# An antibody Fv against a Butyrivibrio ferric uptake regulator family protein

The starting design was an antibody Fv modelled against the helices and loops of a ferric uptake regulator family protein from Butyrivibrio.

Target sequence, possibly a single domain: MSNEFVISLLKDKGFRITKQRKLIIDIILSSDGASCKEIYHKVSAKDKTVGSATVYRMIRLLEDIGVLKHVDMIALQGR

Starting design: VH: QVQLVQSGAEVKKPGSSVKVSCKASGYTFTIDFINWVRQAPGQGLEYLGIIDPDNGKANYNEKFKGRVTITADKSTSTAYMELSSLRSEDTAVYYCARESVRRSSSKYDGYVWGQGTMVTVSS VL: DVVMTQSPLSLPVTLGQPASISCRSSQSLLQLDGVSTLYWFQQRPGQSPRRLIYQFFFRDSGVPDRFSGSGSGTDFTLKISRVEAEDVGVYYCMQVLGDLGTFGQGTKLEIK

Predicted complex (target, then binder):
């Protein structure tokens, strides 16, 4: 799953790809098998202004559009 | 059977503080967020803030920053909201609400609200 | 600083007919800096609120499919395809920016 493909899906729904959104997407897509908590820690290490609710809601959005699944960890889905 | 049970009604004087508790059951307390919302009599909903119980970090509506403190106690599965320097316009029902971020655990998905706590500020 | 404005504030509807509730933001929610989203809530008389819609469009678990969310930019709509007696109550949109929410003023739905 490429970052460009996910970004294009979000752009098609009218989302602006802000610096924060790109950071979160890039970390999620490079972290197959990671927990949501690990994703938050990676994001927080790069941008302390990003809250955990923001990260988890973004993970939920990506799950709802079919990019990933999560139970306790990220499982990326095929294109 | 996700349930949020809030502390009982309170009557307070202007200038004092109130601390409302919100005890969670039926899910793992640390995996979901707790939002705090209030509603003055006959009025709409007003957002106060949110806490991540896993790390204890809270964020606040700027209107209330400096007067509101939101905390969580993992050992008792209880969230708290404290509002200081109370005014008559703070008279409201205060709600806690658990926000699920896990779609795949669907039985307990969504936004579950406590029963509300009436706080009356009067002289 | 996003202000959420709902219309109408009062909405009398005939049972079985469609209803539409609008929520307008002072700035485009899809174009804001950071990460933004929109929820819709229902509050029946004397009850705690209930979330209907999250992430602009998705129904929460257990919400009937007669409820739908739509919109773009600054204008968002909650639709009820066929109003039922149990739908009486006040409906709120809530903008979420980053971690924090901001409610609209509410729309009271009544059966006429």

Every structure and binding outcome described here came from computation rather than experiment. Residues are numbered sequentially along each chain, not by an antibody scheme. Binder residues are marked VH or VL, and unmarked residues belong to the target.

Both chains met the helix running from Ser52 to Ile65. VH Phe33 and VH Val101 lay against Tyr56, while VH Glu99 and VH Arg103 formed salt bridges with Arg57 and Asp64, respectively. VL Tyr39 and VL Asp99 also reached Arg57, and VL Tyr54 spanned Arg60 and Asp64. Away from this helix, CDR-L1 touched Thr18 and Arg21, VL Phe56 met Phe15, and VH Asp54 paired with Lys37.

Each variant was made from the best design so far, called the incumbent, and compared with it. Only changes that improved on the incumbent were carried forward.

## 1. VH D52L and VH E99D

For the variant with VH D52L and VH E99D, predicted binding deteriorated sharply. VH Asp52 had hydrogen-bonded to Ser52, and VH Glu99 had paired with Arg57. Leucine cannot form such a side-chain bond, and aspartate keeps glutamate's charge with less reach. Either change could have been responsible, but the variant could not be placed reliably on the target.

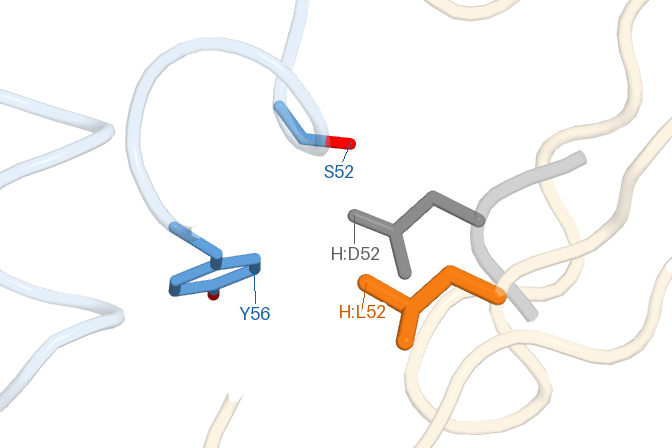
VH D52L near Ser52 and Tyr56, with the old side chain in gray, the new one in orange and target residues in blue. In every panel, a dashed line is a polar contact in that particular model; the description keeps to bonds found in a majority of the models.

## 2. VH I50N and VL F58W

The binder was changed by VH I50N and VL F58W, and a large impairment of computed binding followed. VH Ile50 had only grazed Ala53 and Arg57, while VL Phe58 had rested against Asp64. No dependable model of the complex emerged, so the added polarity at one site could not be separated from the added bulk at the other.

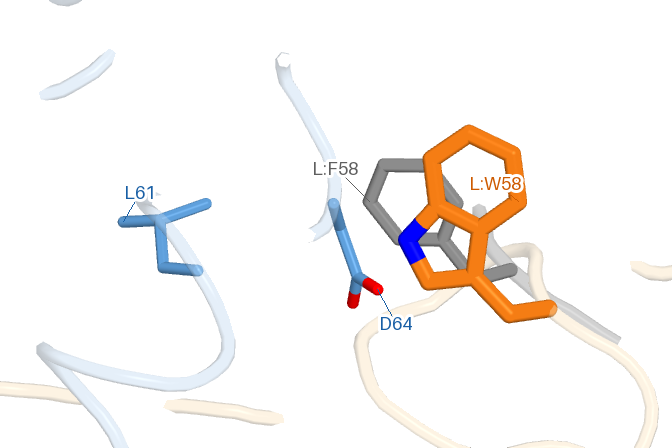
VL F58W beside Leu61 and Asp64.

## 3. VL G34K

VL G34K came out far ahead of the incumbent in predicted binding and was carried forward. The backbone at this position hydrogen-bonded to Thr18 both before and after. Its neighbour, VL Asp33, gained backbone bonds to Thr18 and Gln20, although VL Val96 and VL Gly98 loosened their hold on Arg57.

The lysine formed no salt bridge. Because glycine is unusually flexible, replacing it may have steadied CDR-L1 in a shape that presented its backbone to the target.

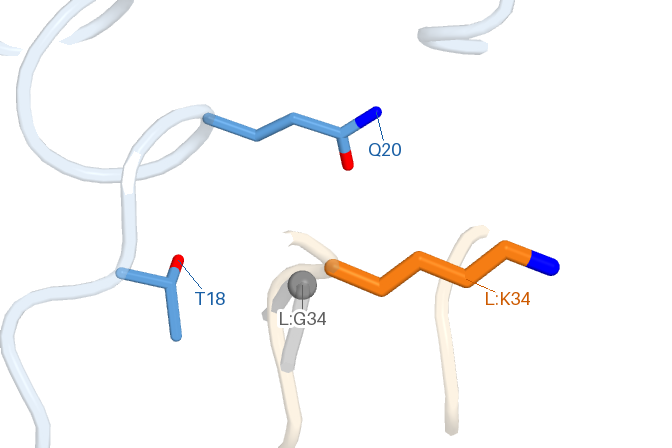
VL G34K with Thr18 and Gln20.

## 4. VL Q55I

Modelling VL Q55I suggested poorer binding. The glutamine had lain against Leu61 and hydrogen-bonded to the backbone of Arg57. Isoleucine kept the Leu61 contact and reached Phe15, but had no polar group to offer. Extra packing, here and elsewhere, apparently did not make up for the lost amide.

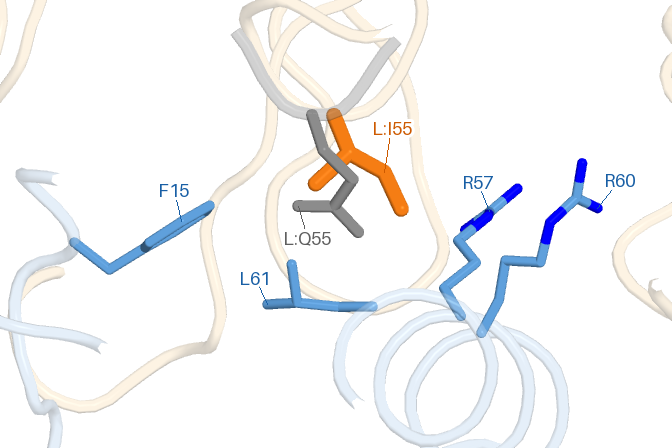
VL Q55I among Phe15, Arg57, Arg60 and Leu61.

## 5. VH F33L and VH R102F

After VH F33L and VH R102F, the binder showed rough parity with the incumbent in predicted affinity, and the pair was set aside. VH Phe33 had covered Ser52, Ala53 and Tyr56, whereas the smaller leucine reached only Ala53. At VH 102, packing moved from Tyr56 to Cys36 and His70. The changes may have offset each other, or each may have mattered little.

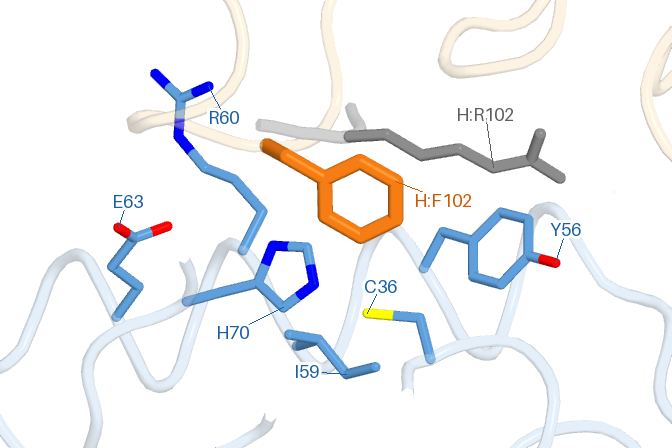
VH R102F with surrounding target residues, including Cys36, Tyr56 and His70.

## 6. VH I50Y

The VH I50Y variant, set against the incumbent, was predicted to be a weaker binder. Where isoleucine had scarcely reached the target, tyrosine pressed against Ala53 and hydrogen-bonded to its backbone. These gains did not explain the result, although the larger ring may have been hard to accommodate.

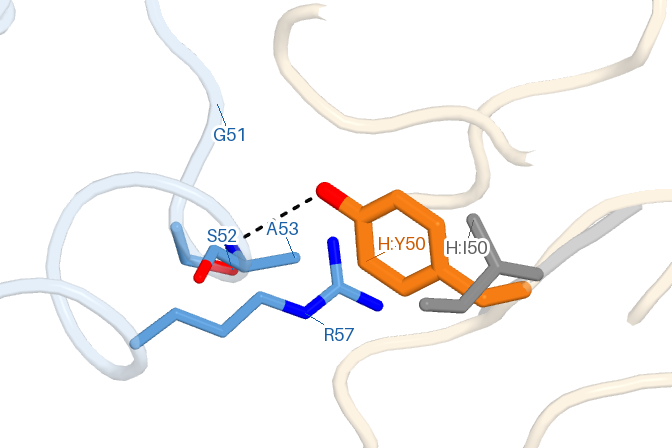
VH I50Y near Gly51, Ser52, Ala53 and Arg57.

## 7. VL V96Y

For the VL V96Y variant, modelled binding deteriorated. Tyrosine lay against Arg57, which valine had only brushed, and VL Gly98 regained its backbone bond to that arginine. However, VL Tyr39 and VL Asp99 lost their hydrogen bonds to Arg57, and VL Lys34 lost its bond to Thr18. The bulky ring probably disturbed a polar network worth more than the packing it added.

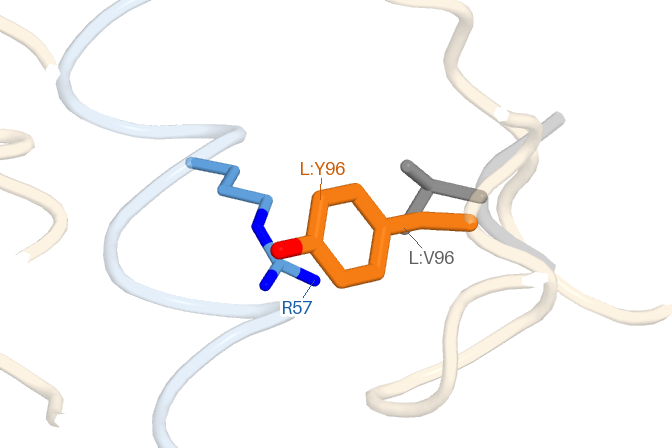
VL V96Y next to Arg57.

## 8. VL Y54K

The change VL Y54K was followed by a severe impairment of predicted binding. This framework tyrosine had provided both packing and hydrogen bonds to Arg60 and Asp64. Lysine formed a salt bridge with Asp64 but put positive charge beside Arg60, which already had VL Arg51 nearby. CDR-L1 also lost contacts along Thr18 to Gln20. Repulsion and the missing ring plausibly outweighed the new ion pair.

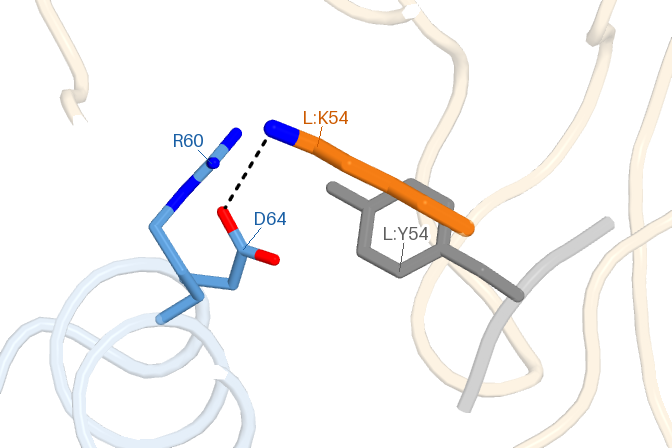
VL Y54K with Arg60 and Asp64.

## 9. VH Y108K

VH Y108K came out about level with the incumbent in computed binding and was not kept. The tyrosine, in CDR-H3, had leaned on Arg60, whereas lysine made no persistent contact with the target. That packing seemed dispensable, perhaps because other binder residues also held Arg60.

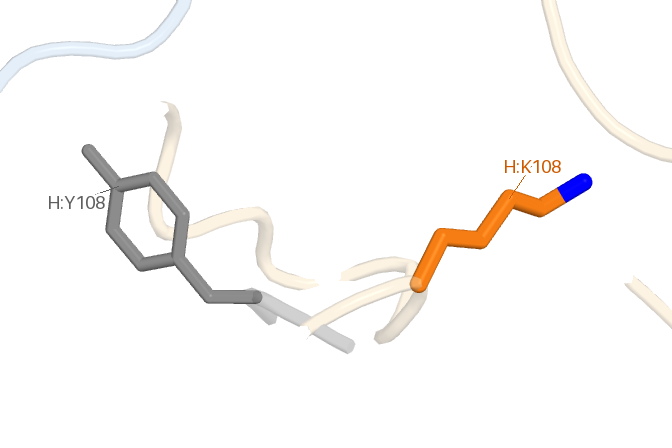
VH Y108K, with the old binder laid onto the new pose and no target residue near enough to draw.

## 10. VH E99L and VH Y108F

Modelling VH E99L with VH Y108F suggested much poorer binding, and gave no trustworthy arrangement of the complex. Leucine removed the charge that had paired with Arg57, while phenylalanine preserved the ring that had met Arg60. Since VH 108 had tolerated lysine, suspicion fell on VH E99L, though this variant could not establish that.

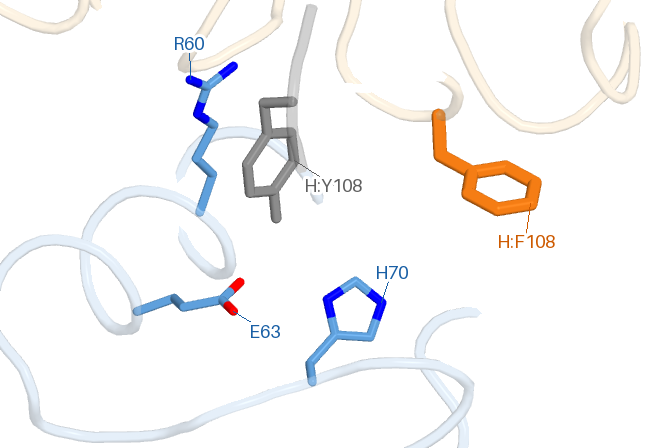
VH Y108F near Arg60, Glu63 and His70, with the variant laid onto the earlier design's pose.

## 11. VH I31K and VH F33L

After VH I31K and VH F33L, the binder showed a gain in predicted affinity and became the incumbent. VH Ile31 had made no lasting contact, but lysine reached from CDR-H1 to form a salt bridge with Asp72. VH Leu33 again touched only Ala53, giving up Ser52 and Tyr56.

A long, positive side chain is a natural partner for an acidic loop residue, so the new bridge was a plausible contributor. Neither change was tried alone, however, and the gain belonged to the pair.

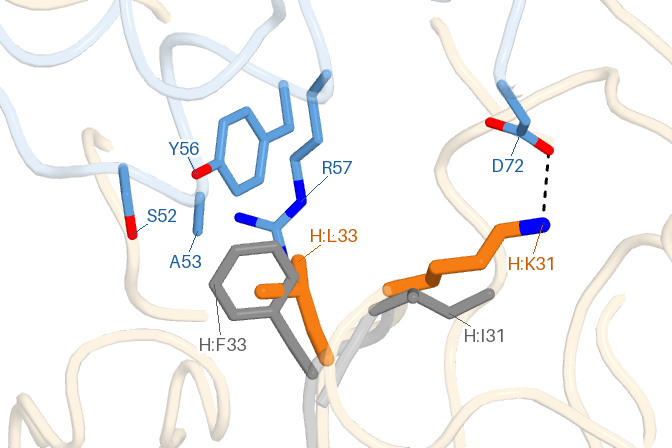
VH I31K and VH F33L with Ser52, Ala53, Tyr56, Arg57 and Asp72.

## 12. VH N55M and VL D33N

The variant with VH N55M and VL D33N was predicted to bind about as well as the incumbent, which stayed in place. VH Met55 settled against Lys37, Tyr40 and His41, where asparagine had made only glancing contact with the target. VL Asn33 kept the backbone bonds to Thr18 and Gln20, touched Lys19 and added a side-chain bond to the Gln20 backbone. The contacts did not explain why this fuller interface brought no advantage.

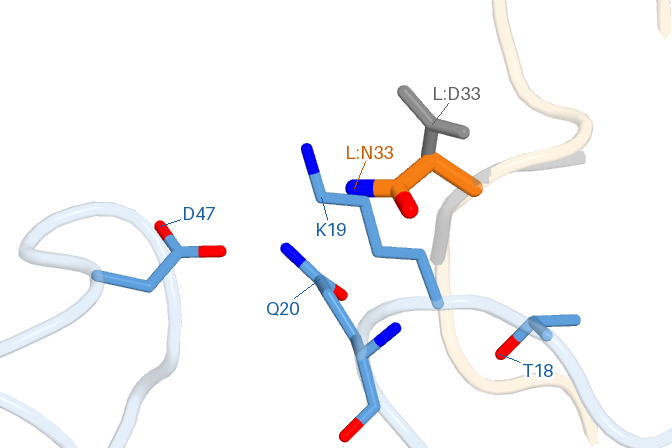
VL D33N near Thr18, Lys19, Gln20 and Asp47.

## 13. VL D99N

For the VL D99N variant, binding was predicted to deteriorate. Asparagine preserved most of the aspartate's contacts with Gly51, Ala53, Thr54 and Arg57, but the bond from its own backbone to Thr54 disappeared. The side chains are nearly the same shape, so charge may also have mattered. Aspartate suits the start of a helix, where backbone NH groups lack partners, and the positive Arg57 lay close by.

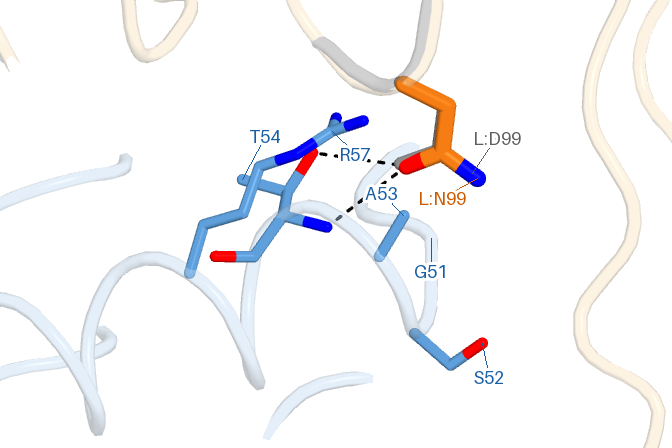
VL D99N beside Gly51, Ser52, Ala53, Thr54 and Arg57.

## 14. VH K57V and VL Y54W

The binder was changed by VH K57V and VL Y54W, with little net effect on computed binding, and neither change was retained. VH Val57 lost a marginal contact with Tyr40. VL Trp54 still lay against Arg60 but gave up the tyrosine's hydrogen bonds and its contact with Asp64. Taken with VL Y54K, this suggested that an uncharged aromatic ring mattered more than those bonds, although the accompanying VH change left some doubt.

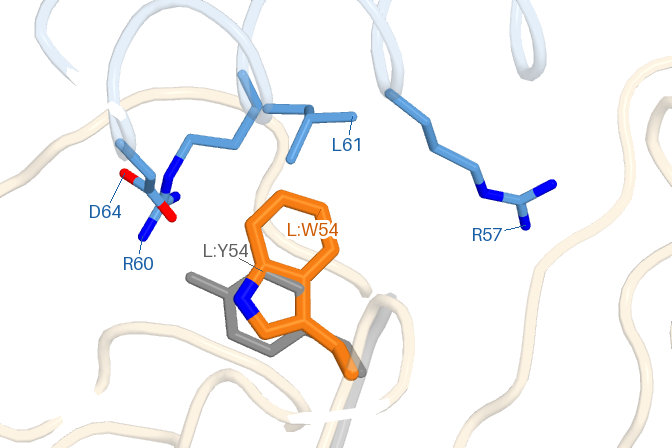
VL Y54W among Arg57, Arg60, Leu61 and Asp64.

## 15. VH E99L

VH E99L alone came out far behind the incumbent in predicted binding. Leucine could not replace the salt bridge to Arg57, and the Fv no longer found a well-defined position on the target. All the variants that replaced VH Glu99 had fared this way, and here the change was isolated. The ion pair was therefore likely to be an anchor of the interface.

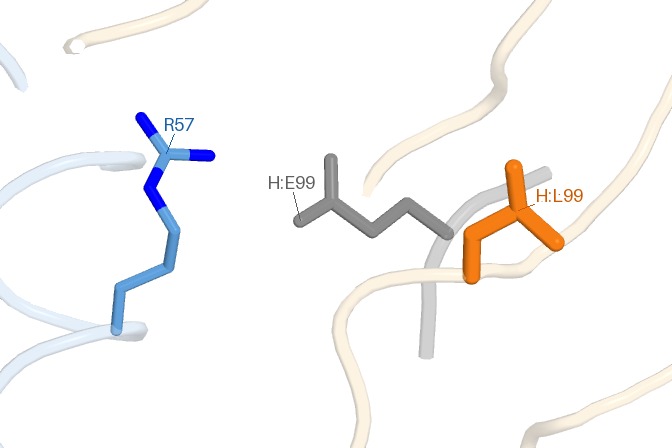
VH E99L next to Arg57.

## 16. VL L32D and VL K34R

Modelling VL L32D with VL K34R suggested better binding, and this variant became the incumbent. VL Leu32 had hardly met Thr18, whereas VL Asp32 bonded through its backbone to Arg16, as VL Leu30 now did too. VL Arg34 retained the lysine's backbone bond to Thr18 and its packing against Gln20.

The new bonds again came from the CDR-L1 backbone, hinting at a better-seated loop. Negative charge near Arg16 may have helped, but the effects of the two changes could not be separated.

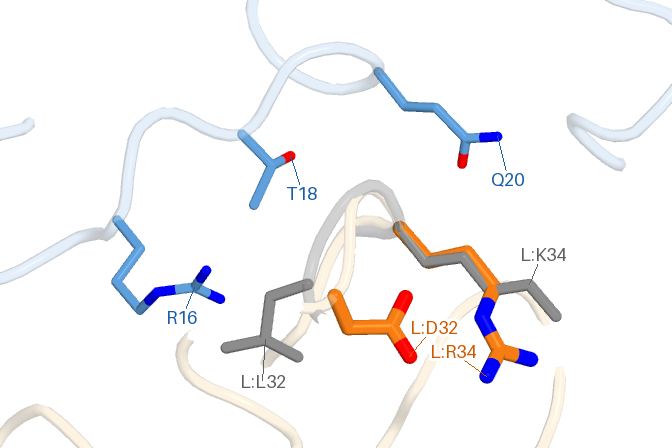
VL L32D and VL K34R with Arg16, Thr18 and Gln20.

## 17. VL V35F and VL F57E

After VL V35F and VL F57E, the binder showed a loss in predicted affinity relative to the incumbent. VL Phe35 reached farther than valine, extending to Arg57 and Met58. VL Glu57 traded packing against Lys13 and Phe15 for a salt bridge with Lys13. Meanwhile, VL Asp33 rearranged its hydrogen bonds, VL Arg34 lost its bond to Thr18, and VH Asp109 lost its salt bridge with Arg60. Crowding of CDR-L1, reduced cover for Phe15, or both could have accounted for the loss.

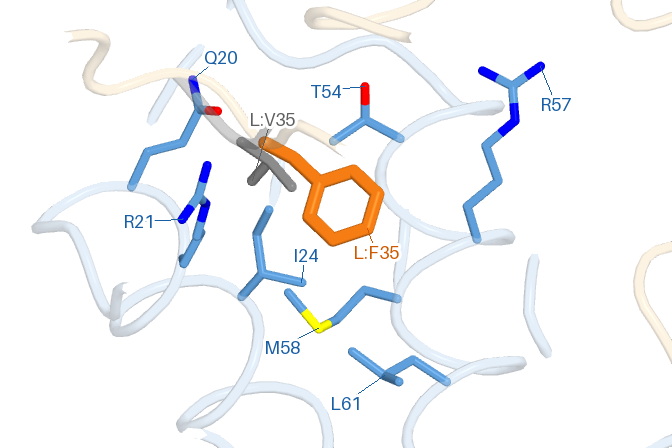
VL V35F among Gln20, Arg21, Ile24, Thr54, Arg57, Met58 and Leu61.

## The final design and what the target wants

The best design was variant 16, which carried VH I31K, VH F33L, VL L32D and VL G34R relative to the start. Its predicted binding was far better than that of the starting design, and its interface was modelled with confidence.

Final design: VH: QVQLVQSGAEVKKPGSSVKVSCKASGYTFTKDLINWVRQAPGQGLEYLGIIDPDNGKANYNEKFKGRVTITADKSTSTAYMELSSLRSEDTAVYYCARESVRRSSSKYDGYVWGQGTMVTVSS VL: DVVMTQSPLSLPVTLGQPASISCRSSQSLLQDDRVSTLYWFQQRPGQSPRRLIYQFFFRDSGVPDRFSGSGSGTDFTLKISRVEAEDVGVYYCMQVLGDLGTFGQGTKLEIK

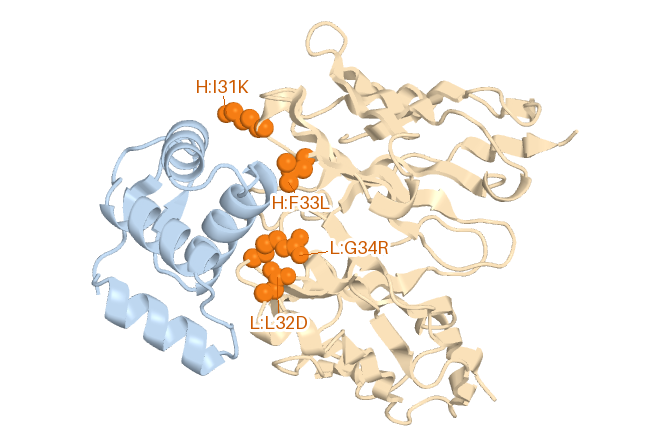
The whole final complex, with the target in pale blue, the binder in pale orange and side chains that differ from the start as orange spheres.

Along the Ser52 to Ile65 helix, the predictions favored glutamate at VH 99 to pair with Arg57, aspartate at VL 99 beside Thr54, an aromatic ring at VL 54 against Arg60, and glutamine over isoleucine at VL 55. Along Arg16 to Arg21, they favored a CDR-L1 that bonded through its backbone, with lysine in place of glycine at VL 34 or, better still, arginine there together with aspartate at VL 32. Lysine at VH 31, facing Asp72, was favored in combination with leucine at VH 33. VH 108 tolerated the loss of its ring.

The predictions argued against removing the acids at VH 99 and VL 99, placing lysine at VL 54 beside Arg60, or introducing bulky tyrosines at VH 50 and VL 96. On the whole, they favored preserving the polar network around Arg57 and the backbone fit of CDR-L1 over simply adding contacts.